# A nanobody against the helix-and-strand face of a NIPSNAP domain

A surface rich in lysine, arginine and glutamate poses a particular problem of recognition. Its charges are well solvated, and a partner that covers them must compensate for the water it displaces. The site considered here, on a NIPSNAP domain-containing protein from Bacilli, mixes such residues with aromatic ones across helices and neighbouring β-strands.

Target sequence: MFYRRKFYIVKNEFVEVFNAHFNENNLPNQIKHGARLLGRWMIPNDETTTEIFAIWEYDSYEKYKEIEANVRGDQEHVSKVNAWYDEHGGRDYVIKNYLLEVRSEQIETTLKRG

The binder is a nanobody (VHH), with this starting sequence: DVQLVESGGGLVQPGGSLRLSCAASGFTFDIYDMGWFRQAPGKEREFIGAIDGKNGKKYYAVSEKGRFTISRDNSKNTLYLQMNSLRPEDTAVYYCAAEVWTKTGGGNILTMYWGQGTLVTVSS

The two are predicted to dock like this:
Amino acid sequence: MFYRRKFYIVKNEFVEVFNAHFNENNLPNQIKHGARLLGRWMIPNDETTTEIFAIWEYDSYEKYKEIEANVRGDQEHVSKVNAWYDEHGGRDYVIKNYLLEVRSEQIETTLKRG
Amino acid sequence: DVQLVESGGGLVQPGGSLRLSCAASGFTFDIYDMGWFRQAPGKEREFIGAIDGKNGKKYYAVSEKGRFTISRDNSKNTLYLQMNSLRPEDTAVYYCAAEVWTKTGGGNILTMYWGQGTLVTVSS
């Protein structure tokens, strides 16, 4: 098993828009290409920002790379994401003003299988 | 220091071929995953394909139709992109990229390194 955490610090005023984008665009595409979402959560970070993170499960690191390549190469999806950014001021604007931190992290389960 | 330097771009006629190179330094070439992206004027960066640094498995974008081939030469620390049957819509700046999981505190974080890009123009 390979586990990946996707982590964000997002401005409070953008949280609803960003979560809608995930549910409507990113999640369906990830599922289409075989990724499994264990969960996605948010919690207040400070007075103006929210922490959002998701935990993804893959059968192996090699499977993760295969899925990631397919996601990156799905031009129909890439076009939808680009259009979404354009609707909100453009990619550079959104990243600079609303998506204050983005990380992809390898994580390990502490649970043993019987 | 990780450094990636692309070369081989230029002007080519439609239907022509071009081979891009990416000279890599500052890491063991066969440990890093490497790949190619491109960015046409006014558009987002588009994934072309990648090669696994350890086992050499190649991954191409779903939209890729077999006109482009990724290869590497570990003895020269060089990644290649062979582009055939070029079209005007292939005009873009082509970027070499490397990915590695680097340790930070108690976990691994994915880090991306980018070259400066090389311009390919496909025009009559």
């Amino acid at each position: 098993m390979f586990y990946r955490r996707k982590f964000y610090i997002v401005k409070n005023e953008f949280v609803e828009v960003f979560n809608a984008h995930f549910n409507e665009n990113n999640l369906p595409n990830q599922i289409k290409h075989g990724a499994r979402l264990l969960g996605r959560w948010m919690i207040p970070n400070d007075e103006t920002t929210t922490e959002i993170f998701a935990i993804w499960e893959y059968d192996s690191y090699e499977k993760y790379k295969e899925i990631e390549a397919n996601v990156r190469g799905d031009q129909e999806h890439v076009s939808k994401v680009n259009a979404w950014y354009d609707e909100h001021g453009g990619r550079d604007y959104v990243i600079k003003n609303y998506l204050l931190e983005v990380r992809s992290e390898q994580i390990e389960t502490t649970l043993k299988r019987g | 220091d990780v450094q990636l330097v692309e070369s081989g771009g230029g002007l080519v006629q439609p239907g022509g071929s071009l081979r891009l190179s990416c000279a890599a330094s500052g890491f063991t070439f066969d440990i890093y995953d490497m790949g190619w992206f491109r960015q046409a004027p006014g558009k987002e960066r588009e994934f072309i394909g990648a090669i696994d640094g350890k086992n050499g498995k190649k991954y191409y974008a779903v939209s890729e139709k077999g006109r482009f081939t990724i290869s590497r030469d570990n003895s020269k620390n060089t990644l290649y992109l062979q582009m055939n049957s070029l079209r005007p819509e292939d005009t873009a700046v082509y970027y070499c990229a490397a990915e590695v999981w680097t340790k930070t505190g108690g976990g691994n974080i994915l880090t991306m390194y980018w070259g400066q890009g090389t311009l390919v123009t496909v025009s009559s």

All structures and binding effects described here come from computational prediction, not from measurement. Residues are numbered sequentially along each chain, without an antibody numbering scheme. Each step makes one or more replacements in the running best, which at first is the starting design.

## Step 1: D52K

The binder's D52, in CDR2, forms a salt bridge with target K65, and lysine reverses its charge. Against the target, the D52K variant is predicted to perform far worse than the running best. No reliable binding geometry emerges, probably because the new positive charge repels K65. The replacement is dropped.

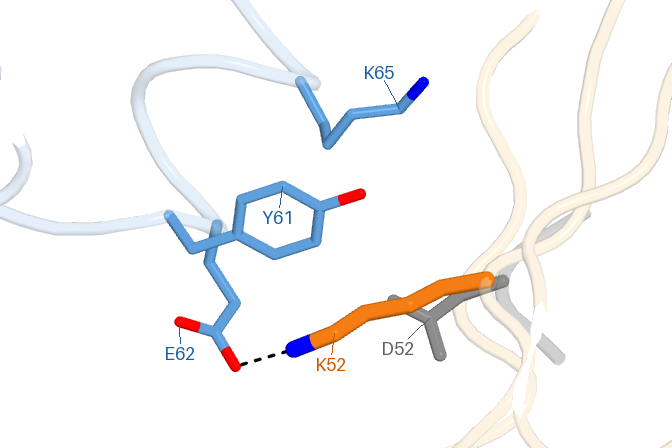
D52K beside target Y61, E62 and K65, with the old side chain in gray, the new one in orange and target residues in blue. Dashes in these pictures mark polar contacts in a single prediction; the description keeps to bonds found in a majority of the models.

## Step 2: K57P + Y59N

In CDR2, K57 only grazes target E66, while Y59 lies against K65, E66 and A69 of the target helix. Owing to K57P + Y59N, the modelled complex weakens greatly, and its arrangement becomes uncertain. Asparagine offers much less surface than tyrosine, and proline may distort the backbone. Either could be responsible, and neither is kept.

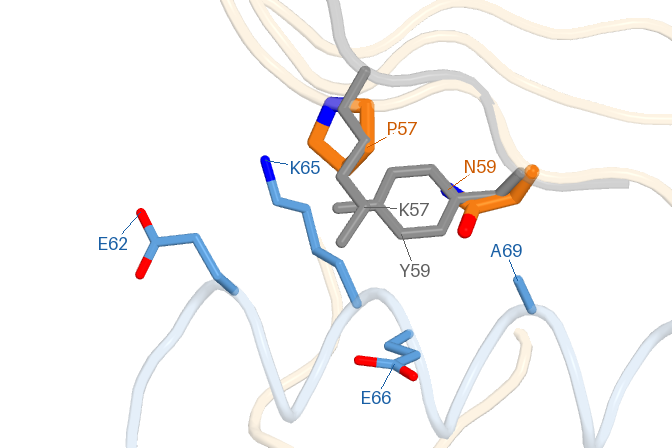
K57P + Y59N, laid onto the earlier design's pose, with target E62, K65, E66 and A69.

## Step 3: I109V

I109, in CDR3, lightly brushes target strand residues R103, S104 and E105. With I109V, the binder likely ranks alongside the running best. Valine rests against R103, suggesting that a smaller β-branched side chain does much the same job. The running best retains isoleucine.

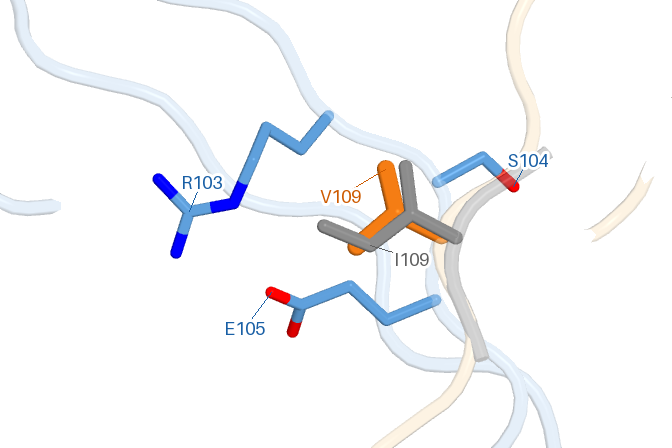
I109V with target R103, S104 and E105.

## Step 4: W101Y + L110D

W101, in CDR3, sits among target F2, R4, Y61, Y64, E105 and Q106 and hydrogen-bonds to Y61. In the same loop, L110 lies against target S104, and their backbones share a hydrogen bond. If W101Y + L110D is made, the binder is expected to bind the target far worse.

The variant cannot be placed with confidence and is set aside. Tyrosine may fill the indole's space poorly, and aspartate may be costly to desolvate, but their effects are not separated.

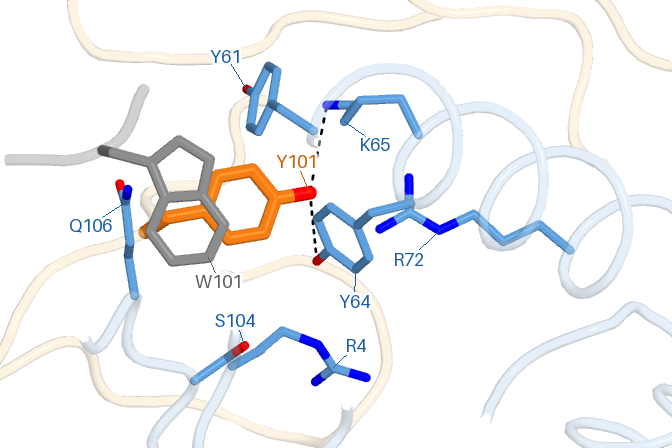
W101Y among target R4, Y61, Y64, K65, R72, S104 and Q106.

## Step 5: D52S + Y59W

This CDR2 pair removes the carboxylate that meets target K65 and enlarges the ring that covers K65, E66 and A69. Against the target, the D52S + Y59W variant performs far worse than the running best in the prediction. Its contacts are too uncertain to describe. Serine may offer K65 too little, or tryptophan may fit the helix badly. Both are discarded.

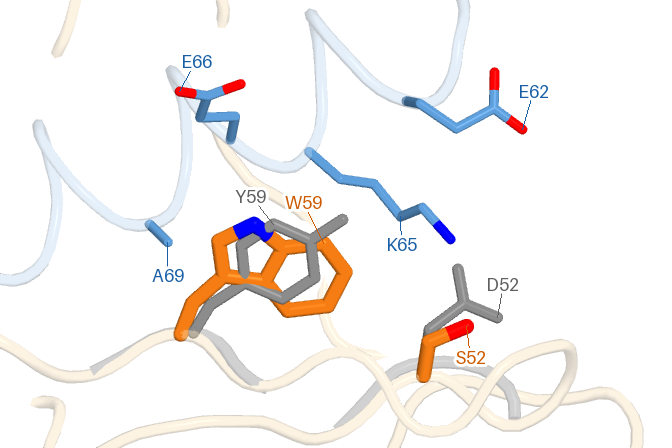
D52S + Y59W, superposed on the earlier design's pose, with target E62, K65, E66 and A69.

## Step 6: L110G

The binder's L110 meets target S104 through both close packing and a backbone hydrogen bond. Owing to L110G, the complex is predicted to weaken, and no well-defined pose remains. Glycine can in principle make the same hydrogen bond, so the likely cost is lost side-chain contact or a more flexible CDR3. Leucine stays.

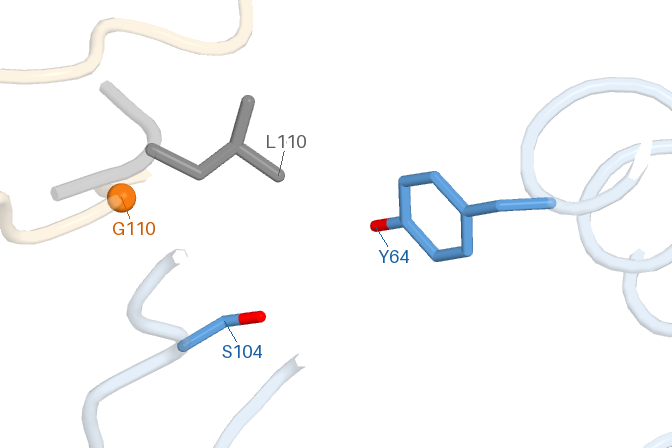
L110G with target Y64 and S104.

## Step 7: M112W

M112, late in CDR3, makes only marginal contact with target R72. With M112W, the binder likely ranks below the running best.

The indole lies against R72 and the binder's D33 gains packing with target K65, while the binder's W101 loses its contact with target R4. These changes do not clearly explain the decline, but they show that added contact need not improve a design. Methionine is retained.

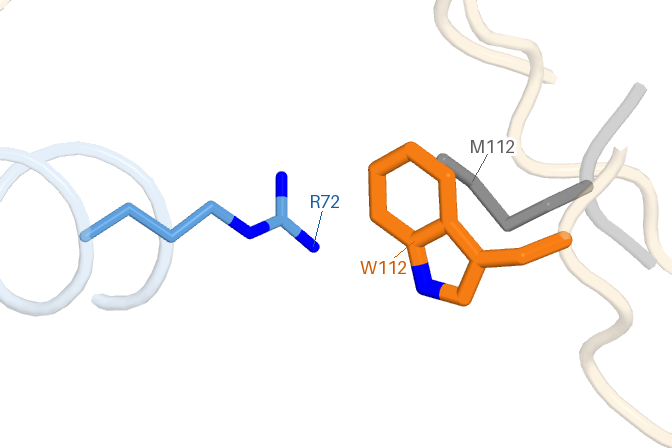
M112W next to target R72.

## Step 8: Y59R + L110F

The binder's Y59 covers the target helix at K65, E66 and A69, and its L110 adjoins the target strand at S104. If Y59R + L110F is made, predicted binding is far worse. The variant finds no dependable placement and is not kept. Arginine brings positive charge near K65, and phenylalanine may crowd the backbone pairing, though neither effect is isolated.

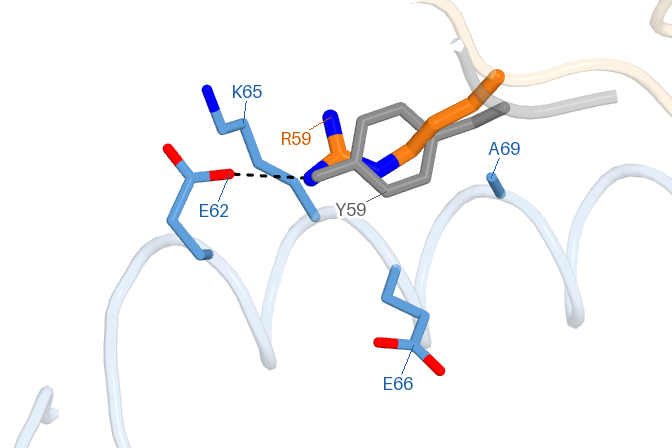
Y59R with target E62, K65, E66 and A69.

## Step 9: W101Q

Here the binder's W101, which reaches from target helix residues Y61 and Y64 to strand residues F2, E105 and Q106, changes alone. Against the target, the W101Q variant is computed to perform worse than the running best, with no trustworthy pose. Glutamine can still donate a hydrogen bond, which suggests that the broad aromatic surface is what matters. Tryptophan remains.

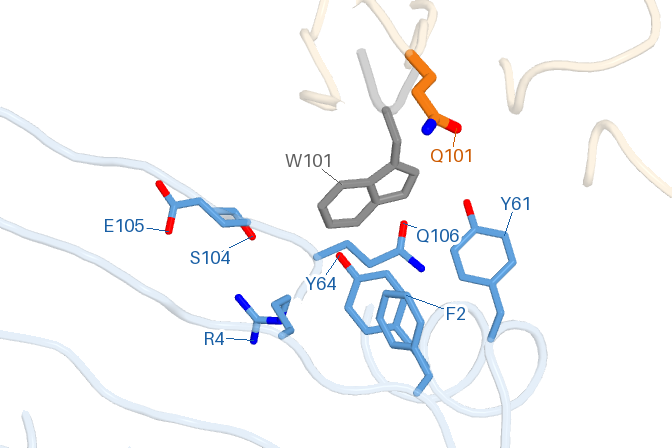
W101Q, laid onto the earlier design's pose, with target F2, R4, Y61, Y64, S104, E105 and Q106.

## Step 10: Y59D

This single replacement exchanges the CDR2 ring over target K65, E66 and A69 for a short acid. Owing to Y59D, the predicted complex weakens, and its geometry is unresolved. Aspartate might be attracted to K65, but it also lies near E66 and probably cannot reproduce the ring's packing. Tyrosine is kept.

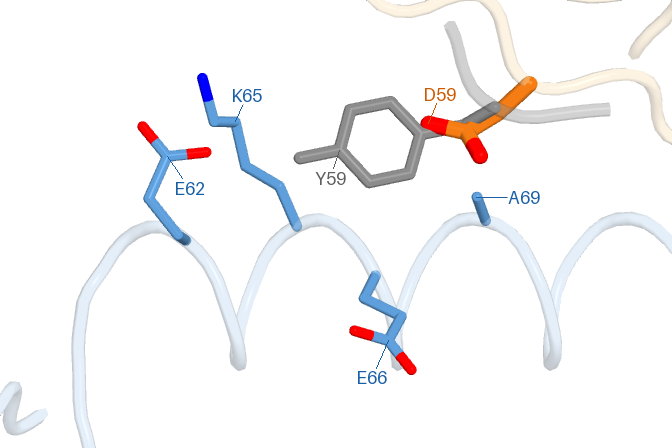
Y59D with target E62, K65, E66 and A69.

## Step 11: G107S

G107, in CDR3, has no persistent contact with the target. With G107S, the binder likely ranks above the running best.

Serine itself only skims target E105. Elsewhere, the binder's N108 now packs against target Q106 and its N55 hydrogen-bonds to target E62, while its D33 loses a hydrogen bond to target Y61. Serine allows fewer backbone conformations than glycine, so it may steady the loop beside the target strand. The G107S variant becomes the running best.

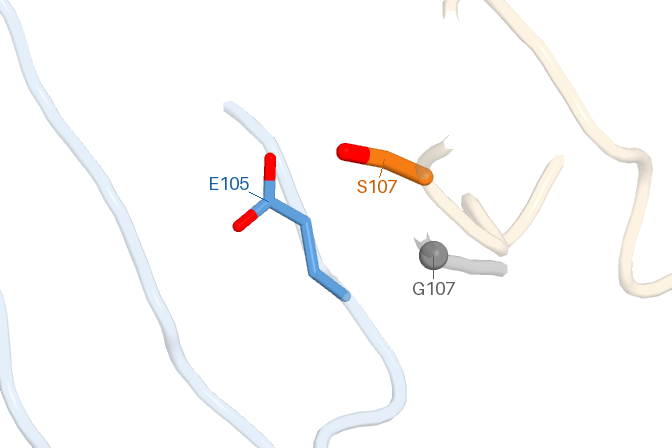
G107S near target E105.

## Step 12: D30S + D52L

D30, in CDR1, makes no lasting target contact, whereas D52, in CDR2, is salt-bridged to target K65. If D30S + D52L is made, the binder is expected to bind the target better.

S30 likewise makes no lasting contact, and L52 lies against K65. The binder's D33 regains its hydrogen bond to target Y61 and packs against that residue. The binder's Y59 adds a hydrogen bond to the backbone of target E62, while its W101 loses contact with target Y64.

Lysine has a hydrocarbon stem as well as a charged tip. Leucine plausibly covers the stem while D33 still pairs with the charge, although a contribution from D30S cannot be excluded. Both replacements join G107S in the running best.

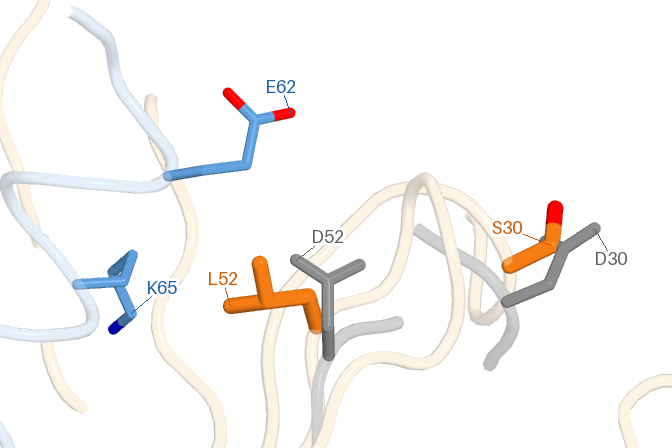
D30S + D52L with target E62 and K65.

## Step 13: E99L

In the running best, E99 of CDR3 forms salt bridges with target K65 and R72, despite lying close to the like charge of target E68. Against the target, the E99L variant is predicted to perform far worse than the running best. It yields no credible bound arrangement. Any relief from repulsion by E68 appears to be outweighed by the lost salt bridges, and glutamate stays.

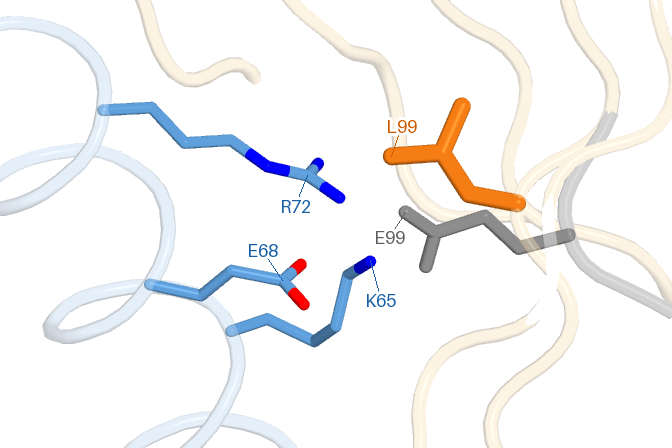
E99L, superposed on the earlier design's pose, with target K65, E68 and R72.

## Step 14: D33Q + Y59R

D33, in CDR1, nestles against target Y61 and K65, hydrogen-bonding to the first and ion-pairing with the second. The binder's Y59 covers target K65, E66 and A69 and bonds to the E62 backbone. Owing to D33Q + Y59R, the modelled complex weakens sharply.

Its pose is no longer reliable. Removing a negative charge near K65 while adding a positive one is a plausible cause, as is losing the ring. The share of each replacement is unknown, and the pair is dropped.

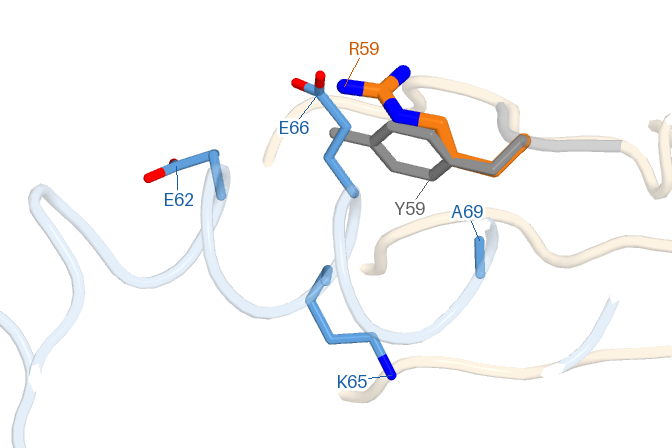
Y59R alongside target E62, K65, E66 and A69.

## Step 15: N55E + E99Q

N55, in CDR2, now makes only glancing contact with target E62, while the binder's E99 bridges target K65 and R72. With N55E + E99Q, the binder likely ranks far below the running best.

E55 holds no consistent contact, and Q99 merely grazes R72. The binder's F47 gains contact with target G73, its Y59 shifts a hydrogen bond from the target's E62 backbone to E66, and its D33 loses packing with target Y61. Glutamine has nearly the shape of glutamate, so the result agrees with E99L in suggesting a need for charge. Repulsion between E55 and target E62 may also contribute. Neither replacement is carried forward.

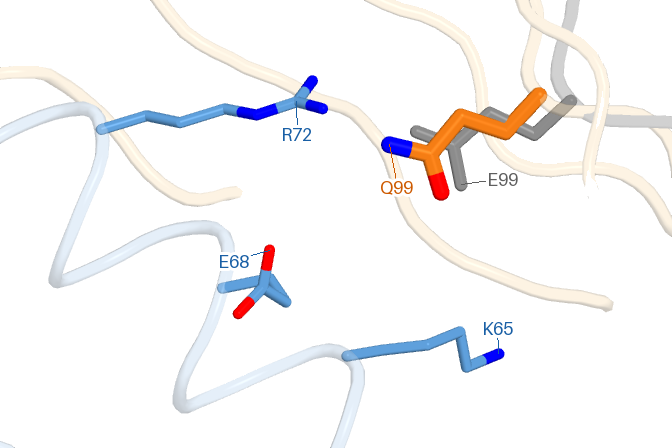
E99Q with target K65, E68 and R72.

## Step 16: L52Q + N108Y

The binder's L52 rests against target K65. N108, in CDR3, fits against target Q106, with a hydrogen bond between their backbones and another involving a side chain. If L52Q + N108Y is made, the binder is predicted to bind the target far worse.

No contacts can be assigned with confidence. Glutamine may cover the lysine stem less well, and tyrosine may be too bulky for the close approach to Q106. The two effects cannot be told apart, and the pair is not kept.

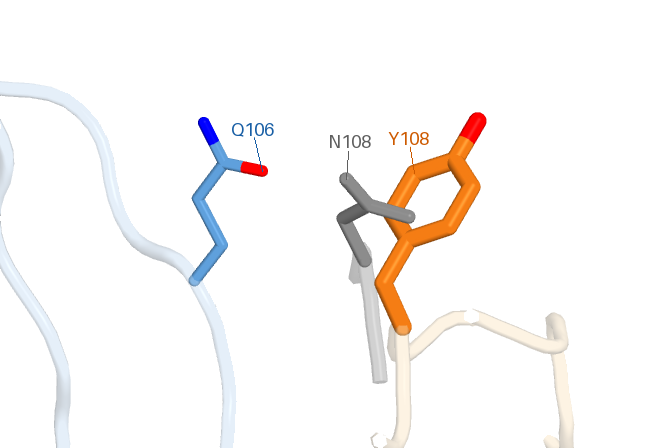
N108Y beside target Q106.

## The resulting design

The best design of the series carries D30S + D52L + G107S. It ranks far above the start in predicted binding, and its interface is modelled with confidence.

Final sequence: DVQLVESGGGLVQPGGSLRLSCAASGFTFSIYDMGWFRQAPGKEREFIGAILGKNGKKYYAVSEKGRFTISRDNSKNTLYLQMNSLRPEDTAVYYCAAEVWTKTGGSNILTMYWGQGTLVTVSS

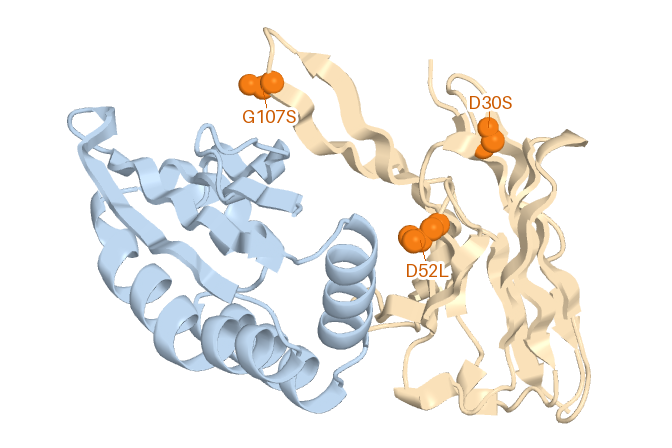
The whole final complex, with the target in pale blue, the binder in pale orange and the side chains that differ from the start as orange spheres.

## What this target wants from a binder

On the helical side, the predictions favor meeting target K65 with both charge and nonpolar surface. Acids at binder positions 33 and 99 pair with its charge, and also reach target Y61 and R72, respectively. Tyrosine at 59 and leucine at 52 supply the packing, although leucine is assessed only together with D30S. In the binder's framework, F47 lies against target A69 and R72, and E44 pairs with target R91, but neither is varied.

Toward the strands, the predictions favor tryptophan at binder position 101, with N108 and L110 pairing their backbones with target Q106 and S104. Serine is preferred to glycine at 107, and either isoleucine or valine serves at 109.

They disfavor a positive charge at binder position 52, loss of the acid at 99, loss of the ring at 59 or 101, glycine at 110 and tryptophan at 112. The favored binder balances the target's charges, covers the hydrocarbon beneath them and holds its CDR3 backbone against the neighbouring strand.